The target is a GST C-terminal domain-containing protein from Gossypium.

Target sequence: MSKLYRGDGEEQQAAVKEWLEMLEVMEEHALIGVKKFFGGDEINMVDIAFSFVAHWLGILEDVLGIEIFKPHKFPRVSSWIQNFKSSPIIKDNLPDANKMSTFLKRGREMMLTSKSN

Starting minibinder: PSPEERRRLREGRRVVERLRRRIAADKNNPSPEEIKSFVREILQRPDAVDYVGDLSKDILAAL

Backbone model:
């Protein structure tokens, strides 16, 4: 995740490839037989460990102007994201996406400016 | 890296280790309070982008 946000050029492209590989493993292996959550009908700690895929990845794609997650390529991941984010205990505690996007855009611009030194 | 960056990375690694230990624990369901606590540490922190990706790779390898 760090090289996706902090990296440039080759570092960012390598990070995109790593994220695509992870999404492929989630789709084709880890989510096989999963109907709602990794914990079955209820969220367990495995769902929490992947929570950044549900919330942060989309925000980062918007901030960076790139596309990594395509719902039609990853239907199981897409379904899991919807189930996870719709759960009341998650939904009521998610940070404001616009505030997070604004914060990350400012930080990205500062990193790019300092690299020109 | 800066001293501040090193401190944030250490803090993030502690969060990751707590998650790993909690996943390995012989407990079936986390309490609502446990879920909220980890949501705060993973989803509400802007610096989470720096440390949670490695946990996901480790968990996928174990599944």
């Amino acid at each position: 995740m760090s090289k996706l946000y902090r990296g440039d050029g080759e570092e960012q492209q390598a990070a995109v490839k790593e994220w695509l590989e992870m999404l492929e493993v989630m789709e084709e292996h880890a989510l096989i037989g999963v109907k709602k959550f990794f914990g079955g009908d209820e969220i367990n700690m495995v769902d929490i460990a992947f929570s950044f895929v549900a919330h942060w990845l989309g925000i980062l794609e918007d901030v960076l102007g790139i596309e990594i997650f395509k719902p039609h390529k990853f239907p199981r991941v897409s379904s899991w994201i919807q189930n996870f984010k719709s759960s009341p205990i998650i939904k009521d505690n998610l940070p404001d996406a616009n505030k997070m996007s604004t914060f990350l855009k400012r930080g990205r611009e500062m990193m790019l400016t300092s690299k020109s030194n | 890296p800066s001293p501040e960056e090193r401190r944030r990375l250490r803090e993030g690694r502690r969060v990751v280790e707590r998650l790993r230990r909690r996943i390995a624990a012989d407990k079936n369901n986390p309490s609502p309070e446990e879920i909220k606590s980890f949501v705060r540490e993973i989803l509400q922190r802007p610096d989470a982008v720096d440390y949670v990706g490695d946990l996901s790779k480790d968990i996928l390898a174990a599944l």

All structures and shifts in binding described here come from a computational model judging predicted interfaces, and none is measured.

With the starting design as the reference, the first candidate changes V to L at position 52, in the binder's third helix. It ranks far lower. The valine rests against target F52, while the leucine variant cannot be placed on the target reliably. Leucine may be too long for the space, though there is no trustworthy pose to confirm it.

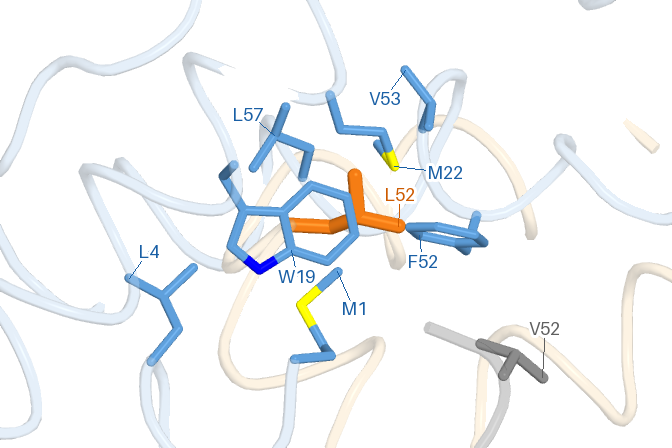
V to L at position 52, overlaid on the reference pose near target F52, with the old side chain gray, the new one orange and target residues blue. Dashes in these pictures mark polar contacts in a single prediction; the description keeps to bonds found in a majority of the models.

Changing F to G at position 38, in the second helix, gives a candidate that underperforms in silico. The ring lies against target M45 and I48, and without it no dependable pose emerges. Glycine probably costs both hydrophobic contact and helix stability.

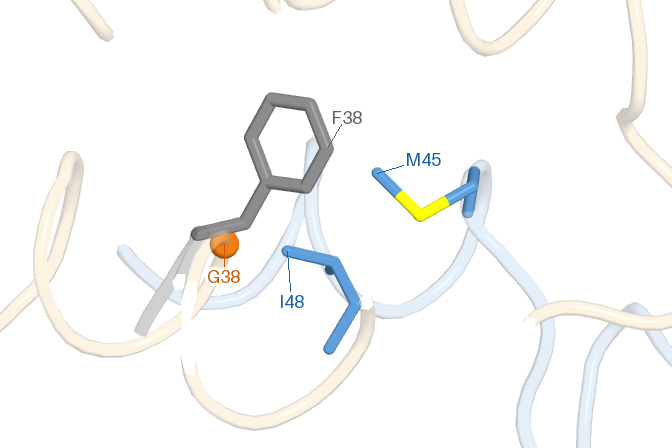
F to G at position 38, beside target M45 and I48.

The next candidate pairs L to Y at position 43, in the second helix, with K to H at position 57, in the third. Its rank is about unchanged. The tyrosine keeps leucine's contacts with target S51 and P95, adds packing against W56 and L94, and hydrogen bonds to the S51 backbone, but a backbone hydrogen bond to W56 disappears. The histidine trades a salt bridge with target E18 for contact with M1. Gains and losses may cancel, and neither change is kept.

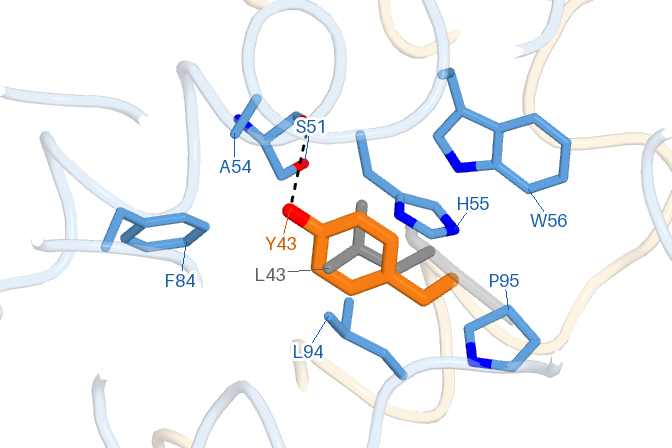
L to Y at position 43, among target S51, W56, L94 and P95.

K to P at position 27, in the loop between the first two helices, comes together with K to R at position 36, in the second helix. The pair is predicted to bind better and becomes the reference. Binder K27 has no lasting contact, whereas P27 forms a backbone-to-backbone hydrogen bond with target M45, and its neighbor N28 gains a hydrogen bond to target N44. R36 lies against target I89, as the lysine does. Proline may stiffen the loop in a useful shape, but this candidate cannot separate the two changes.

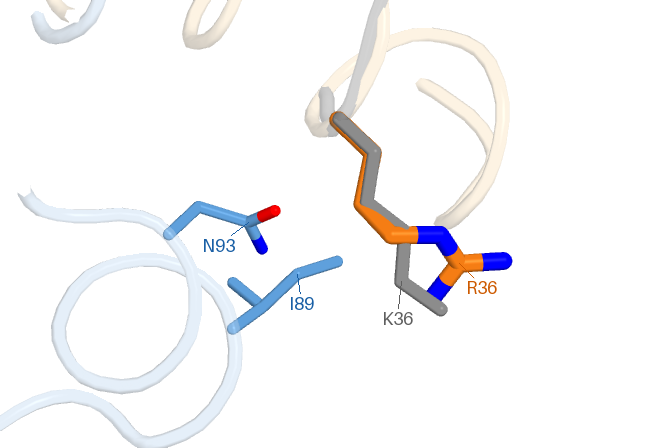
K to R at position 36, near target I89 and N93.

In the same loop, P to I at position 30 leaves predicted binding much as it is. Isoleucine preserves the contacts with target N44 and M45 and also reaches I43. The added contact brings no clear benefit, so P30 stays.

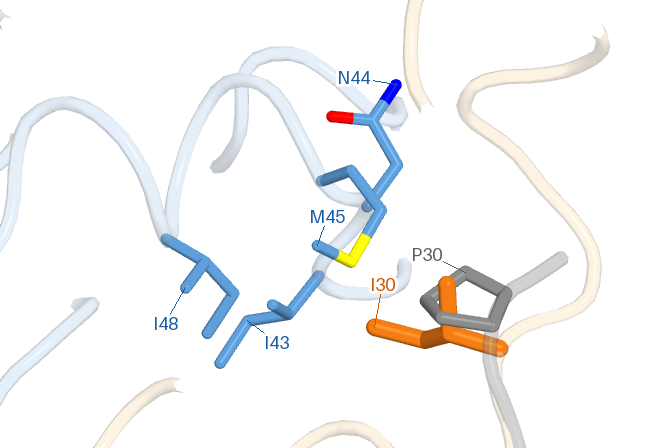
P to I at position 30, with target I43, N44 and M45.

A candidate with R to H at position 36 ranks about level with the reference. Contact with target I89 gives way to a hydrogen bond with N93, while binder P32 moves against I89. The position seems to tolerate different polar side chains, and arginine is retained.

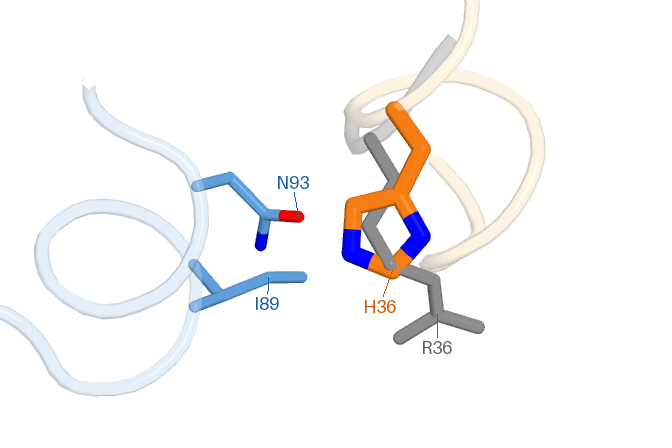
R to H at position 36, facing target I89 and N93.

With P to G at position 27, the design is predicted to bind worse. The backbone hydrogen bond to target M45 is lost, and new contacts elsewhere, including binder L19 with target I48, do not make up the difference. Glycine is very flexible, which supports the idea that proline helps by restraining the loop.

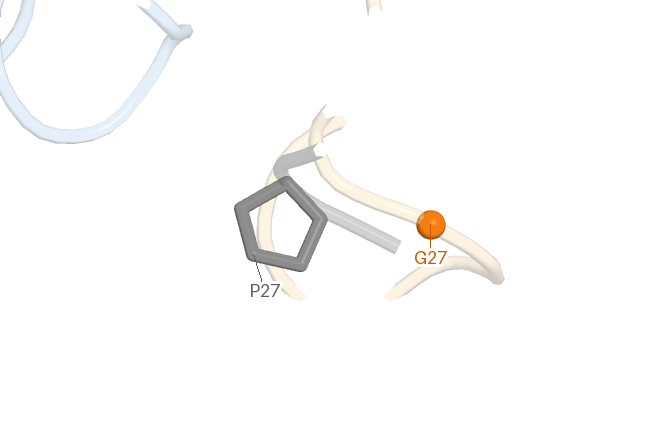
P to G at position 27, with the old binder overlaid on the new pose and no target residue near enough to draw.

Next comes V to A at position 52, which outperforms the reference in silico and is carried forward. Alanine still meets target F52, and other third-helix residues gain contacts: binder V49 with target W56, binder D50 with target R6, and binder K57 with target M1. A smaller side chain plausibly lets the helix settle closer, which also fits the poor showing of leucine.

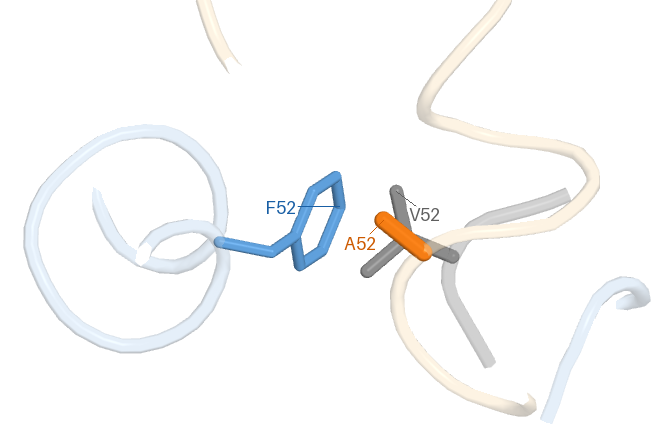
V to A at position 52, against target F52.

Farther along that helix, L to Y at position 60 ranks lower. Leucine sits in a hydrophobic patch formed by target M22, V25, M26 and F50. Tyrosine loses M26, and the packing just gained against target R6 and M1 goes too. The larger, polar-tipped ring may fit the patch poorly and shift the helix.

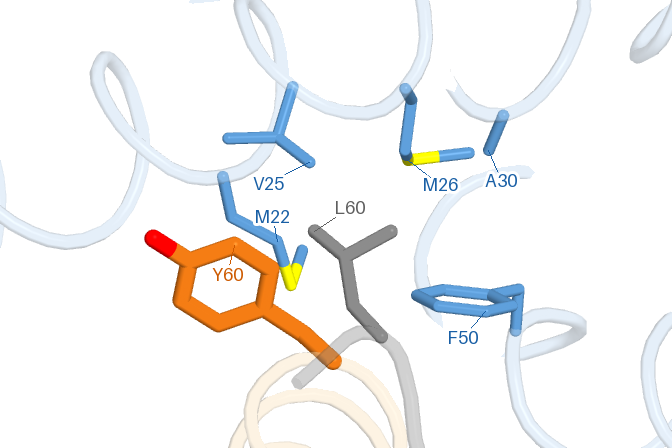
L to Y at position 60, among target M22, V25, M26 and F50.

Combining I to F at position 42, in the second helix, with A to L at position 52 makes the design underperform badly in silico. In the reference, binder I42 only grazes target I48, S51, F52 and W56, and binder A52 meets target F52. The candidate has no reliable pose. Leucine at position 52 has already caused a large drop alone, so the effect of the phenylalanine remains unknown.

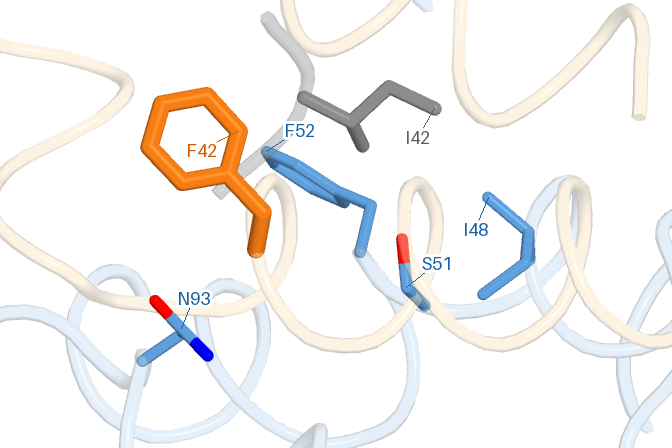
I to F at position 42, overlaid on the reference pose near target I48, S51 and F52.

Another candidate carries I to R at position 35, in the second helix, and L to A at position 63, at the binder's C-terminus. It is predicted to bind far worse. Arginine keeps isoleucine's contact with target I89 and adds I48, but brings a charge into hydrophobic surroundings. Alanine gives up leucine's contacts with target V46 and F50, and binder I59 loses target A49. Either change, or both, could be responsible.

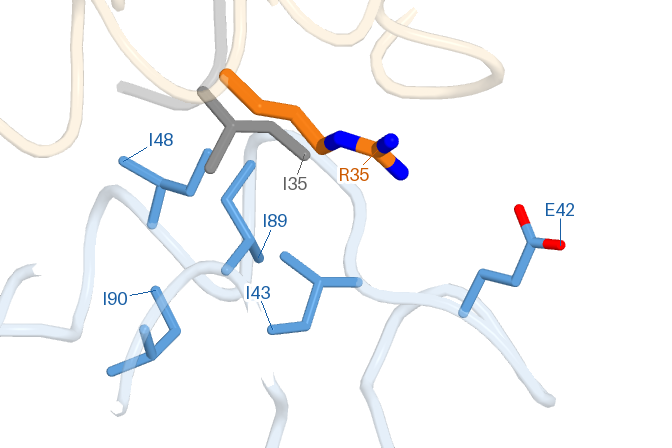
I to R at position 35, near target I48, I89 and I90.

F to Y at position 38 makes little difference in silico and is not adopted. Both rings lie against target M45 and I48. Set beside the glycine result, this suggests that the ring's bulk matters and an added hydroxyl is merely tolerated.

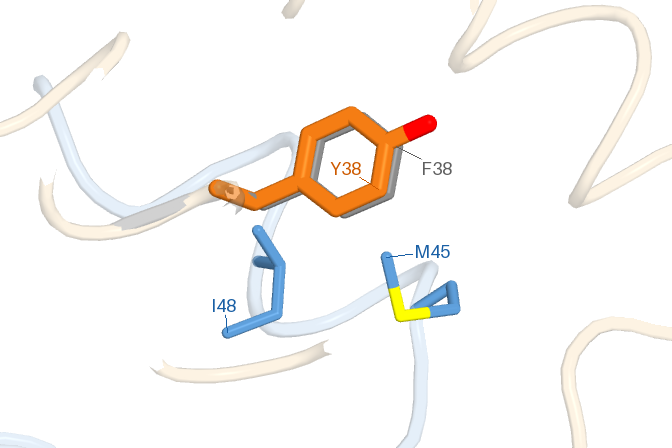
F to Y at position 38, alongside target M45 and I48.

The candidate with I to L at position 42 ranks far higher and takes over as the reference. Isoleucine brushes target I48, S51, F52 and W56, and leucine brushes only I48 and S51, so direct contacts do not explain the gain. Elsewhere, binder L19 reaches target I48 and binder R40 hydrogen bonds to target N93. Binder Q44 loses its bond to the N93 backbone, and contacts with target F103 and Y5 lapse. Leucine generally suits helices better than the beta-branched isoleucine, and it may improve how the binder folds and presents its surface.

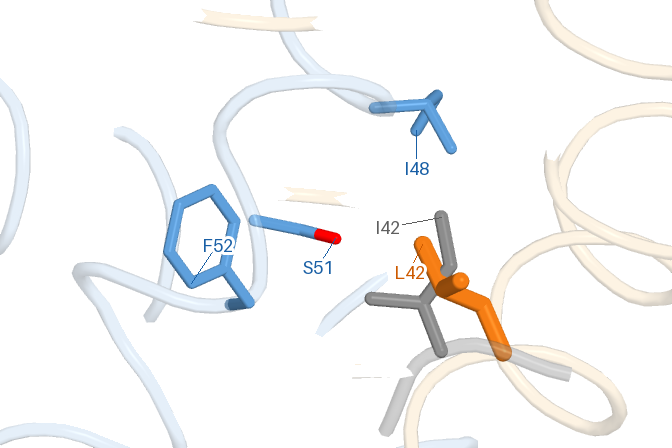
I to L at position 42, near target I48, S51 and F52.

Making N to G at position 28, in the loop, along with Q to G at position 44, in the second helix, leaves the rank about the same. G28 lacks asparagine's hydrogen bond to target N44, and either residue at position 44 only skims target P95 and M100. Neither side chain appears essential in this design, and the reference stands.

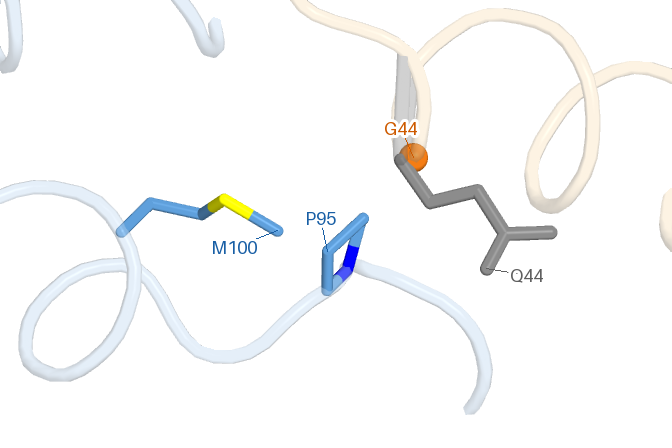
Q to G at position 44, with target P95 and M100.

P to Q at position 27 underperforms in silico. Glutamine makes only faint contact with target M45, and the backbone hydrogen bond passes to binder N28, which gives up its bond to target N44. Binder R36 and R40 also lose interactions with target N93. As with glycine, the likely cause is a loop that rearranges without proline.

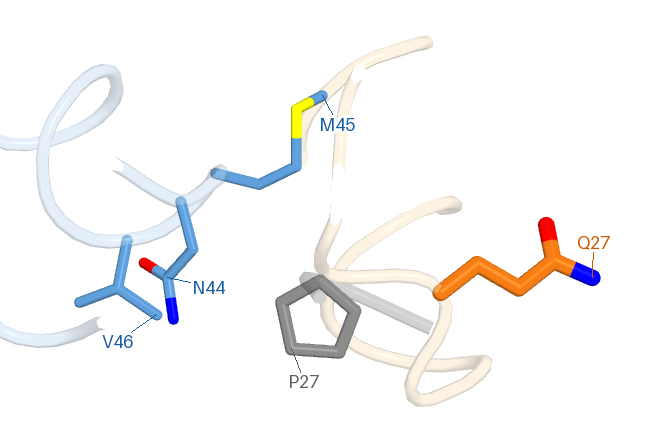
P to Q at position 27, beside target N44, M45 and V46.

In the first helix, L to P at position 19 is predicted to bind far worse. Leucine nestles against target M45, I48 and A49, while proline holds no stable contact. Binder I23 also loses target V46, and hydrogen bonds to target N44 and N93 vanish. Proline cannot donate the backbone hydrogen bond that a helix needs, so it probably distorts the helix as well as uncovering the patch.

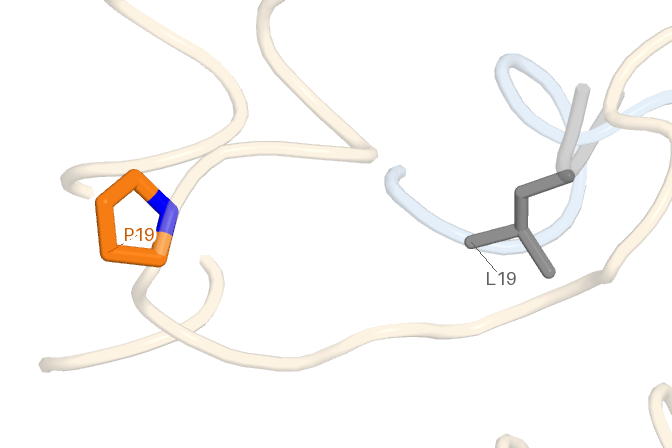
L to P at position 19, with the old binder overlaid on the new pose and no target residue within drawing range.

A candidate joining I to E at position 23, in the first helix, with R to N at position 36 ranks far lower. In the reference, binder I23 covers target M45 and V46, and binder R36 lies along target I89 and N93. The variant yields no credible pose. Because position 36 accepts histidine, a charge on the hydrophobic patch is the stronger suspect, but neither change is tested alone.

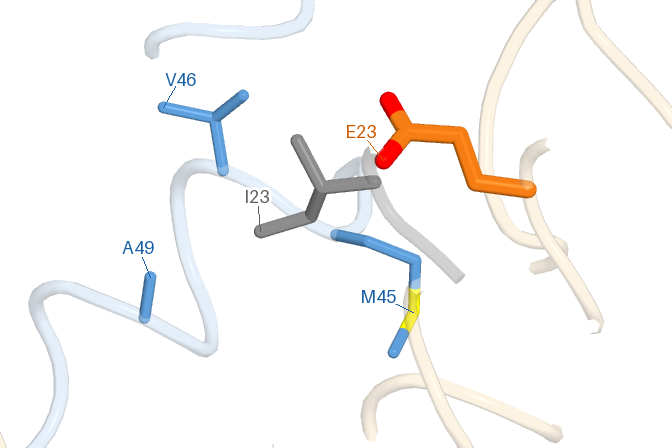
I to E at position 23, overlaid on the reference pose near target M45, V46 and A49.

The best design overall carries K to P at position 27, K to R at position 36, I to L at position 42 and V to A at position 52. It ranks far higher than the start, and its interface is predicted with confidence.

Final sequence: PSPEERRRLREGRRVVERLRRRIAADPNNPSPEEIRSFVRELLQRPDAVDYAGDLSKDILAAL

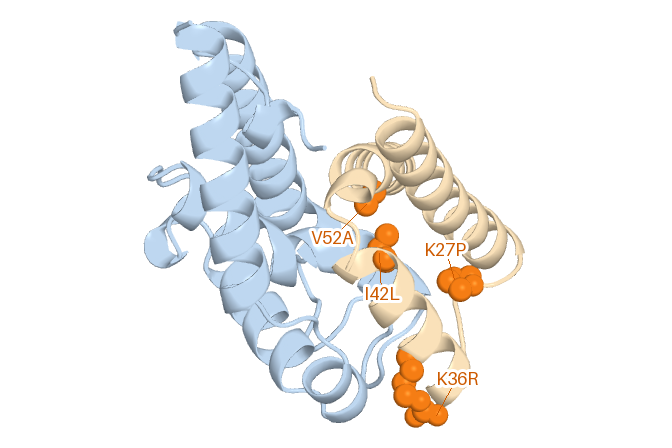
The whole final complex, with the target pale blue, the binder pale orange and side chains that differ from the start as orange spheres.

The predictions favor a binder that covers the target's hydrophobic stretch from M45 to F52 with well-fitted nonpolar side chains. Binder L19, I23 and an aromatic ring at position 38 surround target M45, binder I35 meets target I89, and binder L60 fills the patch at target V25, M26 and F50. Among the residues tried, the preferred ones are a small alanine at position 52, leucine at position 42, and proline at position 27, where the loop backbone bonds to target M45.

Polar contacts appear more negotiable, since candidates altering binder N28, Q44 or K57, or placing histidine at position 36, hold their rank. The predictions disfavor extra bulk at positions 52 and 60, glycine at position 38, proline at position 19 and replacing P27. Charges at positions 23 and 35 and a shortened side chain at position 63 also look risky, though that evidence comes only from paired changes.